# Nanobody variants against a STAS-like domain-containing protein

Target, a STAS-like domain-containing protein from Gammaproteobacteria: MSEKIAEFDIGIDFNAFPGGRFIADGPASGEEFRDQHLARLVAENDKVVIYFDNAMGYGSSFLEEAFGGLVRKKIIAREELLKKLDLRTEQDSVKNSVIEYIKKA

Starting nanobody (VHH): EVQLVESGGGLVQPGGSLRLSCAASGFTDDAGYASWVRQAPGKGLEWVSYIDDDGSYTNYADSVKGRFTISRDNSKNTLYLQMNSLRAEDTASYYCAREDLGDDGKLVWGQGTLVTVSS

Computed backbone of the complex, before any changes:
Amino acid sequence: MSEKIAEFDIGIDFNAFPGGRFIADGPASGEEFRDQHLARLVAENDKVVIYFDNAMGYGSSFLEEAFGGLVRKKIIAREELLKKLDLRTEQDSVKNSVIEYIKKA
Amino acid sequence: EVQLVESGGGLVQPGGSLRLSCAASGFTDDAGYASWVRQAPGKGLEWVSYIDDDGSYTNYADSVKGRFTISRDNSKNTLYLQMNSLRAEDTASYYCAREDLGDDGKLVWGQGTLVTVSS
Repeated sequence: MSEKIAEFDIGIDFNAFPGGRFIADGPASGEEFRDQHLARLVAENDKVVIYFDNAMGYGSSFLEEAFGGLVRKKIIAREELLKKLDLRTEQDSVKNSVIEYIKKA
Repeated sequence: EVQLVESGGGLVQPGGSLRLSCAASGFTDDAGYASWVRQAPGKGLEWVSYIDDDGSYTNYADSVKGRFTISRDNSKNTLYLQMNSLRAEDTASYYCAREDLGDDGKLVWGQGTLVTVSS
């Protein structure tokens, strides 16, 4: 069987200016990104490659809600998510934060 | 109340330089990421530059790379944009925006400062 791989570029496919935590806080939130894109990507694919570096930058609230929120809302199990995600960025702090938020959720 | 106030805009000739400042007040957190965003007359918003919370990572739009430098002094709660080799197309209102970690990472915007590059 072939492995199903999706690729998603946050800055191009979602928004170049990621916002805060919740939809109620404004556009391009971590909640919005999770609910409109990320939840489906992880549910429908064996591997999900996420590119970070075409967005302007990220806040901790965005990253925690999007990625930690997948585990917290029980969309995918923590260990499965850690194995499924391939985080592509030159920003080690972004990559390490996402991994930490998933582990702590 | 949280507030961002930009200053340093003005009229400058092509090839000139300006330094913009953005003073933050009322934030309860240490620091969040910050950005400069501009809007030319009759145009939409254009992202200009980003700086992370401690200044170790910066990012720029291709249109300003090599000419503009973002920096911050967290001891003064101030963000800067050094603009060199200014061109007519840099004419815009320049806004700073900063993450408010005390309010779920909401982005707070300043009122803007006008930069006019004209011969």

The target site comprised loop residues F17, P18, G20 to F22, A55 to G59 and Q91, with helical residues D25, S60, S61 and S93. Initially, binder Y33, S35, W47 and Y50 covered the target loops around F17 and M56, and binder Y57 met target Q91. CDR3 reached from target R21 and D25 to S60 and S61.

Numbering is sequential along each chain and follows no antibody scheme. All structures and binding effects came from computed models, not measurements. Each variant was compared with the baseline, the best design up to that point.

## 1. S35A/Y57M

With S35A/Y57M, binding was predicted to be compromised. Binder S35 had rested against target M56, and binder Y57 against target Q91. Losing a hydroxyl and an aromatic ring may have loosened that fit, but the variant could not be placed reliably, so its contacts were unknown.

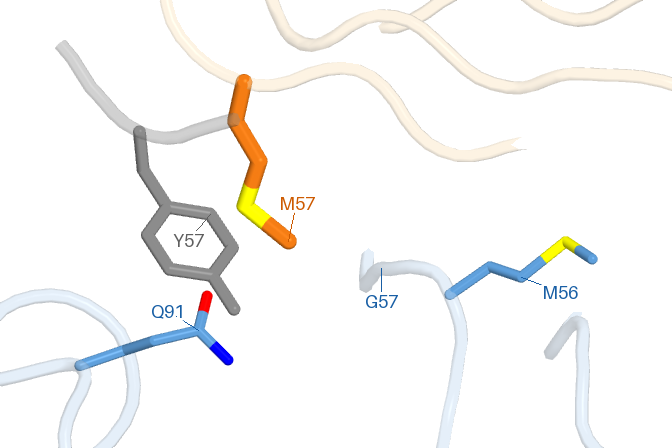
Binder Y57M near target M56, G57 and Q91, with the old side chain gray, the new one orange and target residues blue. Throughout, dashed lines are the polar contacts of just the one model drawn; a bond that most other predictions lack is treated as absent in the text.

## 2. D52G/L101D

Following D52G/L101D, predicted binding was sharply reduced. Binder D52 had made no consistent contact, and L101 had only grazed target S60. The variant had no dependable bound model, and such sparse earlier contacts did not explain the loss.

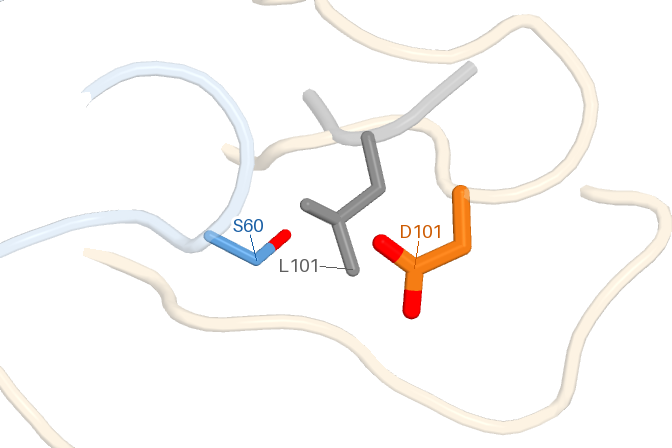
Binder L101D beside target S60.

## 3. S35P/Y57R

The S35P/Y57R variant was dropped, with far worse modelled binding. Its position on the target was uncertain, as was the fate of the packing against target M56 and Q91. Proline may have distorted the binder strand, or flexible, charged arginine may have substituted poorly for a flat ring.

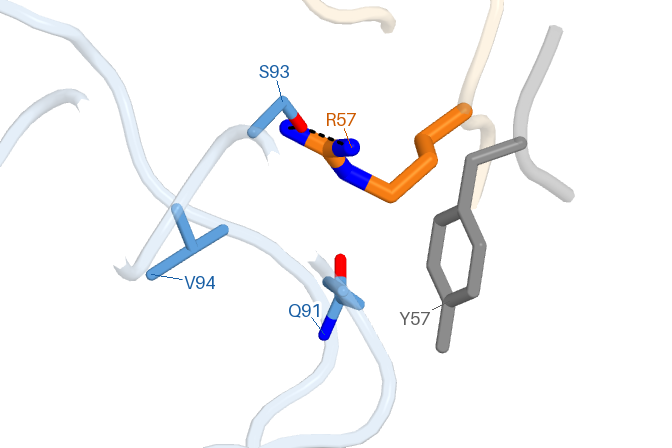
Binder Y57R near target Q91, S93 and V94.

## 4. Y57M/E99D

On assessment, Y57M/E99D fell far below the baseline in predicted binding. Besides binder Y57 meeting target Q91, binder E99 had lain against target G59 and hydrogen-bonded to the S60 backbone. Aspartate keeps the charge but may have been too short to reach; no reliable complex emerged to check this.

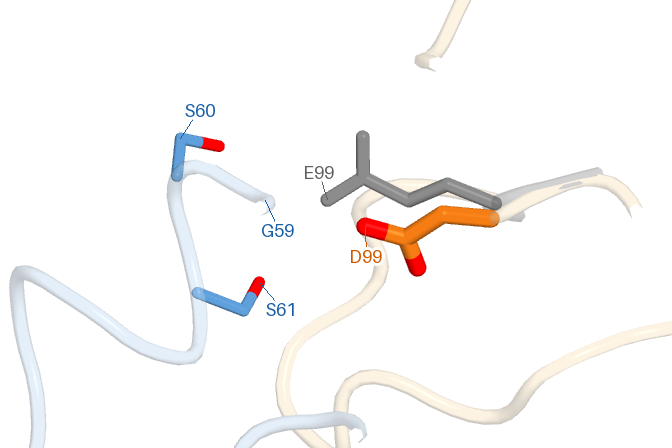
Binder E99D, overlaid on the earlier design's pose, with target G59, S60 and S61.

## 5. D53E/D100Y

For D53E/D100Y, predicted affinity went up, and the pair was carried forward. Neither binder aspartate had touched the target consistently. E53 now brushed target S60, Y100 still had no regular partner, and binder E99 gained a hydrogen bond to target S61. The benefit may have been indirect, through CDR3 positioning or reduced negative charge.

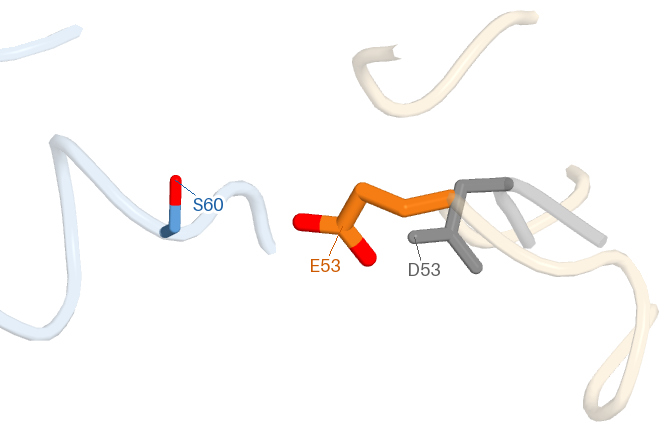
Binder D53E beside target S60.

## 6. Y50D/D104N

With Y50D/D104N, binding was expected to be severely compromised. In the baseline, binder Y50 lay across target M56, G57 and Y58 and hydrogen-bonded to the Y58 backbone, while binder D104 leaned on target F22. The variant found no convincing placement. A short, charged aspartate probably could not cover the loop as tyrosine had, although the replacements were not separated.

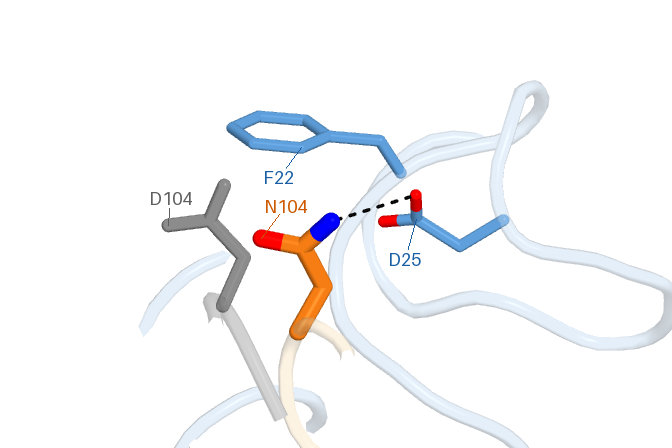
Binder D104N near target F22 and D25.

## 7. G102S/D104N

Following G102S/D104N, predicted binding was enhanced, and both replacements joined the baseline. Binder position 102 made no lasting contact before or after. N104 stayed against target F22 and formed a backbone-to-backbone hydrogen bond with target R21, as D104 had in the starting model. Binder E99 lost its contacts with target G59 and S61.

A neutral amide may have suited the neighbourhood of acidic target D25 better than a carboxylate, though S102 could also have contributed. The result made Y50D the likelier cause of the preceding loss.

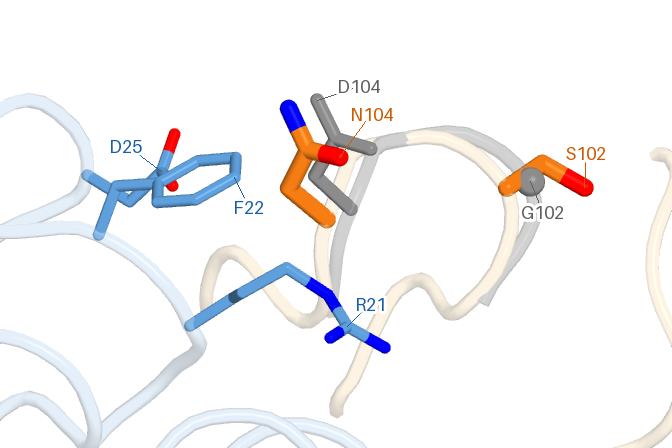
Binder D104N and G102S with target R21, F22 and D25.

## 8. N59L/N104E

The N59L/N104E variant was discarded, with much weaker predicted binding. Binder N59 had packed against target M56 and hydrogen-bonded to its backbone, a bond leucine's side chain cannot make. Binder N104 had engaged target R21 and F22, and glutamate there may have been repelled by nearby target D25. The new contacts could not be modelled with confidence.

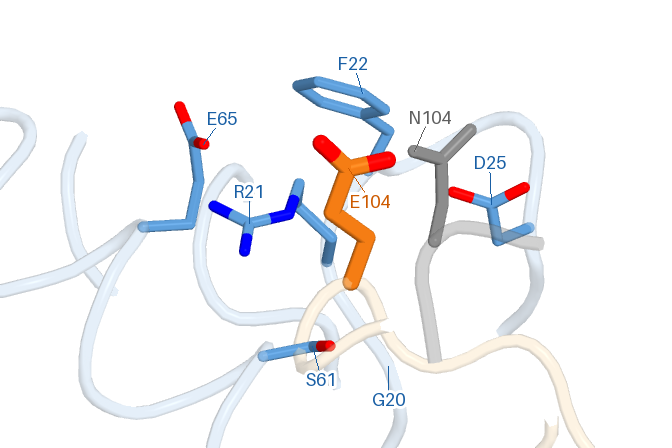
Binder N104E, overlaid on the earlier design's pose, with target G20, R21, F22, D25, S61 and E65.

## 9. Y50Q/N59T

Y50Q/N59T greatly underperformed the baseline in computed binding. Binder Y50 and N59 had both held the target's M56 to Y58 stretch through packing and hydrogen bonds to its backbone. No trustworthy arrangement emerged afterwards, perhaps because glutamine lacked the broad ring and threonine the amide's reach.

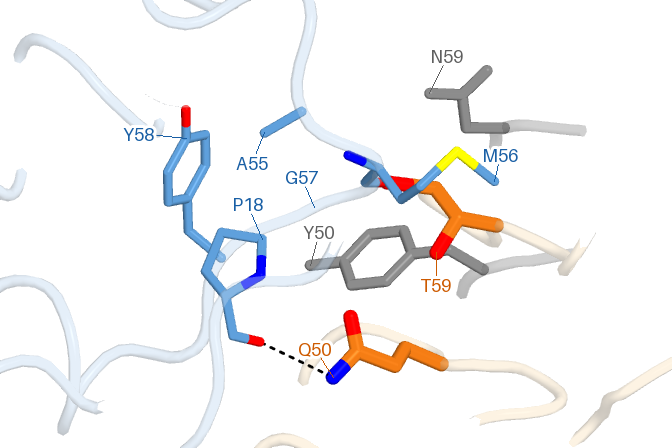
Binder Y50Q and N59T with target P18 and A55 to Y58.

## 10. Y57T/N104D

For Y57T/N104D, predicted affinity went steeply down. Binder T57 only skimmed target Q91 and S93, where tyrosine had packed against Q91. Binder D104 kept the contacts with target R21 and F22 but put a negative charge near D25. Elsewhere, binder Y50 stopped packing against target Y58, while binder W47 and E99 gained packing with target M56 and G59, respectively. Reduced coverage and charge repulsion were both plausible causes.

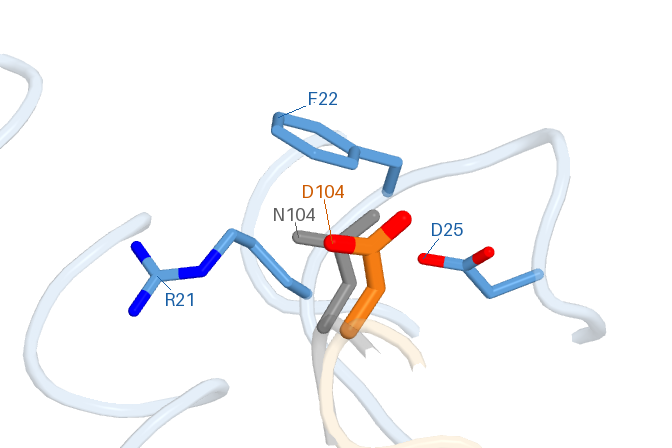
Binder N104D with target R21, F22 and D25.

## 11. A31D/D52N

With A31D/D52N, binding was predicted to improve, and this became the baseline. Binder position 31 had no regular target partner in either form. N52 lightly touched target S93, which D52 had not steadily done, and binder E99 settled back against target G59. Neutralizing position 52 may have helped at the interface edge, but these small changes left the cause open.

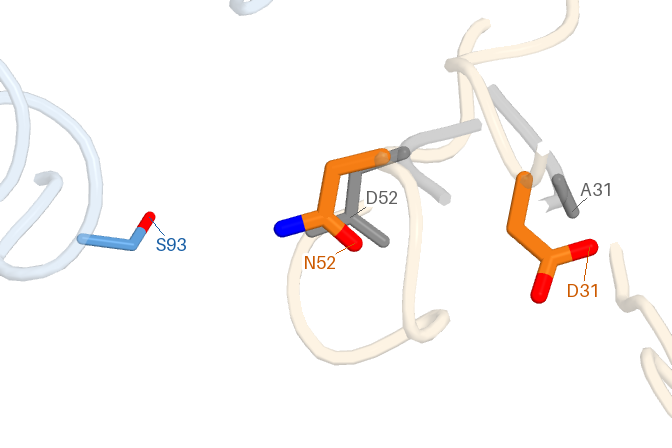
Binder D52N and A31D with target S93.

## 12. Y57Q/N104F

Following Y57Q/N104F, modelled binding was reduced. Binder Q57 still met target Q91. F104 lay against target R21 and F22 but lacked asparagine's backbone bond to R21 and its contact with D25; binder E99 also left target G59. The bulky ring may have shifted CDR3, though losing binder Y57 could also have mattered.

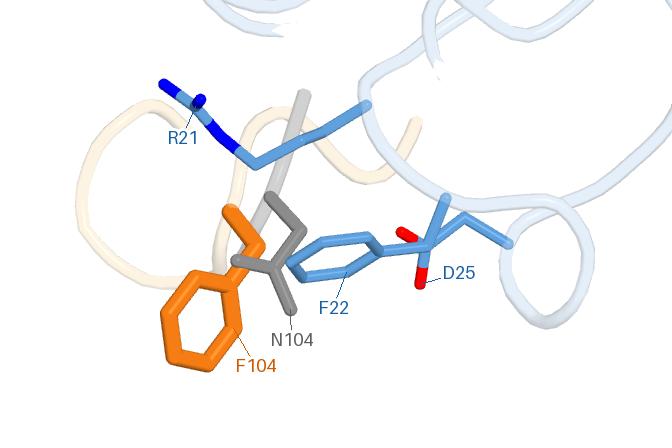
Binder N104F with target R21, F22 and D25.

## 13. N52D/Y100D

The N52D/Y100D variant was set aside for weaker predicted binding. Binder position 52 still grazed target S93 and position 100 still lacked a steady partner, so contacts did not explain the decline. Both replacements restored starting aspartates, suggesting that at least one of N52 and Y100 was useful, perhaps by limiting negative charge.

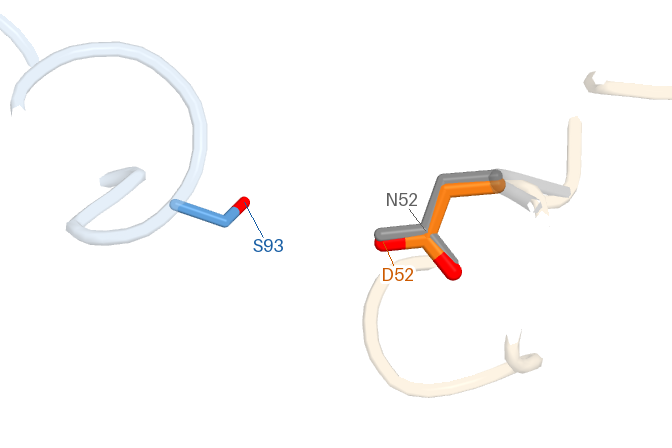
Binder N52D beside target S93.

## 14. N59S/L101E

When assessed, N59S/L101E trailed far behind the baseline in predicted binding. Binder S59 kept only a faint touch on target M56, without the bond to its backbone, and binder Y50 lost its bond to the target Y58 backbone. Binder E101 hydrogen-bonded to target S60, which leucine had merely brushed, and binder N104 gained a bond to target D25. These additions apparently did not make up for the looser hold on the M56 loop.

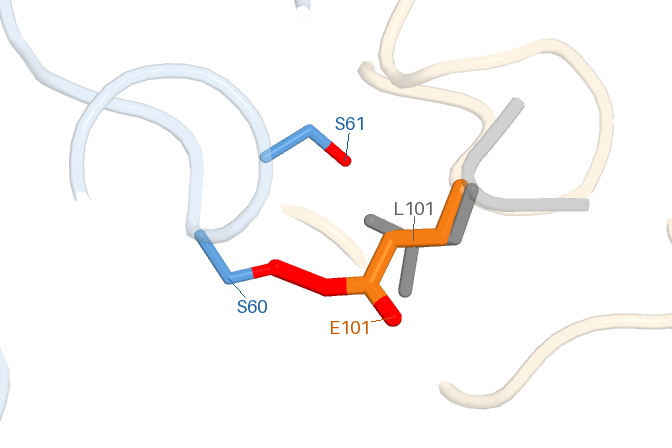
Binder L101E with target S60 and S61.

## 15. N59G/D103I

For N59G/D103I, computed affinity was far lower. Isoleucine removed a binder charge that had sat near target D25, but glycine removed the side chain that had held target M56. With no credible bound structure, any benefit of D103I could not be disentangled from the likely cost of N59G.

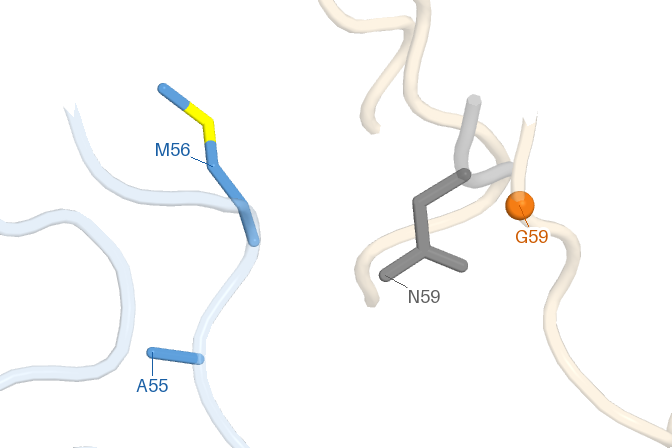
Binder N59G with target A55 and M56.

## 16. G105A/K106N

With G105A/K106N, binding was expected to suffer greatly. Binder K106 had formed a salt bridge with target D25, which the shorter, neutral N106 scarcely reached. A105 lost glycine's light touch on target G20 and S61, and binder N104 came away from target R21, F22 and D25. Losing either the positive charge or glycine's flexibility may have displaced this part of CDR3.

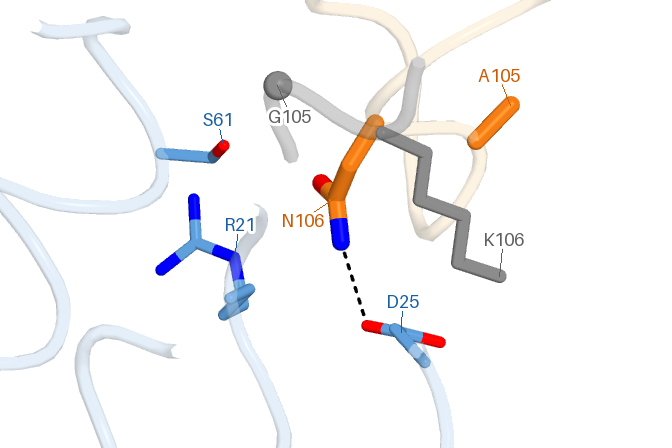
Binder K106N and G105A with target R21, D25 and S61, the old binder overlaid on the new pose.

## 17. Y50H/G105D

Following Y50H/G105D, predicted binding was greatly reduced. Binder Y50 had spanned target M56 to Y58, and G105 had skirted target G20 and S61; the new arrangement was unresolved. Histidine may have been too short to bond to the target Y58 backbone, while aspartate added bulk and charge to CDR3.

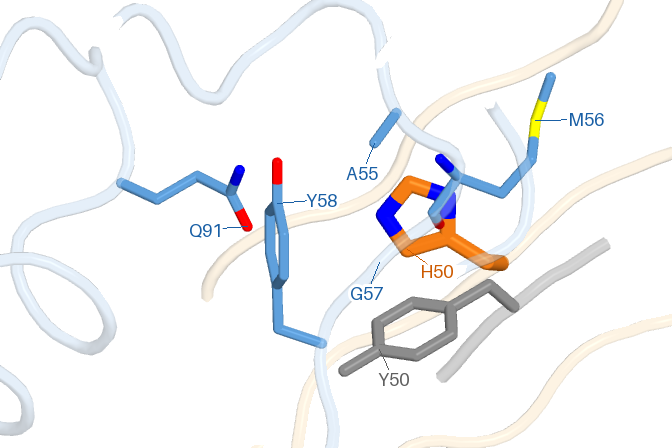
Binder Y50H with target A55 to Y58 and Q91.

## Final design

The best design was variant 11, carrying A31D/D52N/D53E/D100Y/G102S/D104N. Its predicted binding was far better than that of the start, and its interface was modelled with moderate confidence.

Final sequence: EVQLVESGGGLVQPGGSLRLSCAASGFTDDDGYASWVRQAPGKGLEWVSYINEDGSYTNYADSVKGRFTISRDNSKNTLYLQMNSLRAEDTASYYCAREYLSDNGKLVWGQGTLVTVSS

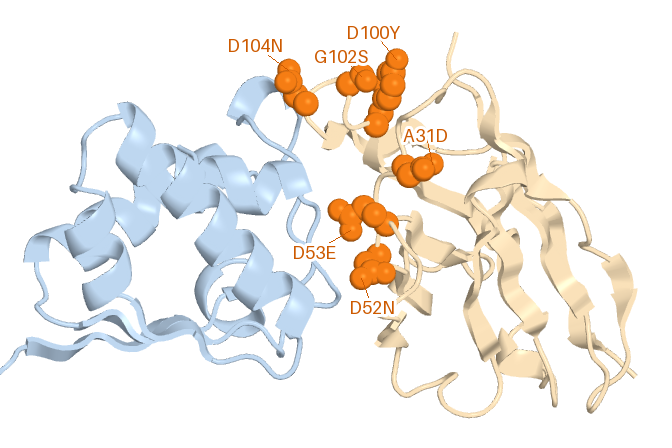
The final complex, with the target pale blue, the binder pale orange and side chains differing from the start as orange spheres.

## What the predictions favored

Along the target's M56 to G59 loop, the predictions favored binder Y50 and N59, a broad ring and an amide that each combined packing with hydrogen bonding to the backbone. Aromatic binder Y57 was preferred against target Q91, and the long acidic E99 beside target G59 and S61. Binder Y33 and W47 supplied further aromatic packing but were never varied.

Near target R21, F22 and D25, the favored binder motif was neutral N104, flexible G105 and positive K106. Variants that shortened binder positions 50, 57, 59, 99 or 106, put acids at 101, 104 or 105, or added bulk at 104 all had weaker predicted binding. Because replacements came in pairs, these individual preferences remained inferences. Overall, the models favored preserving the central contacts while replacing selected aspartates around them.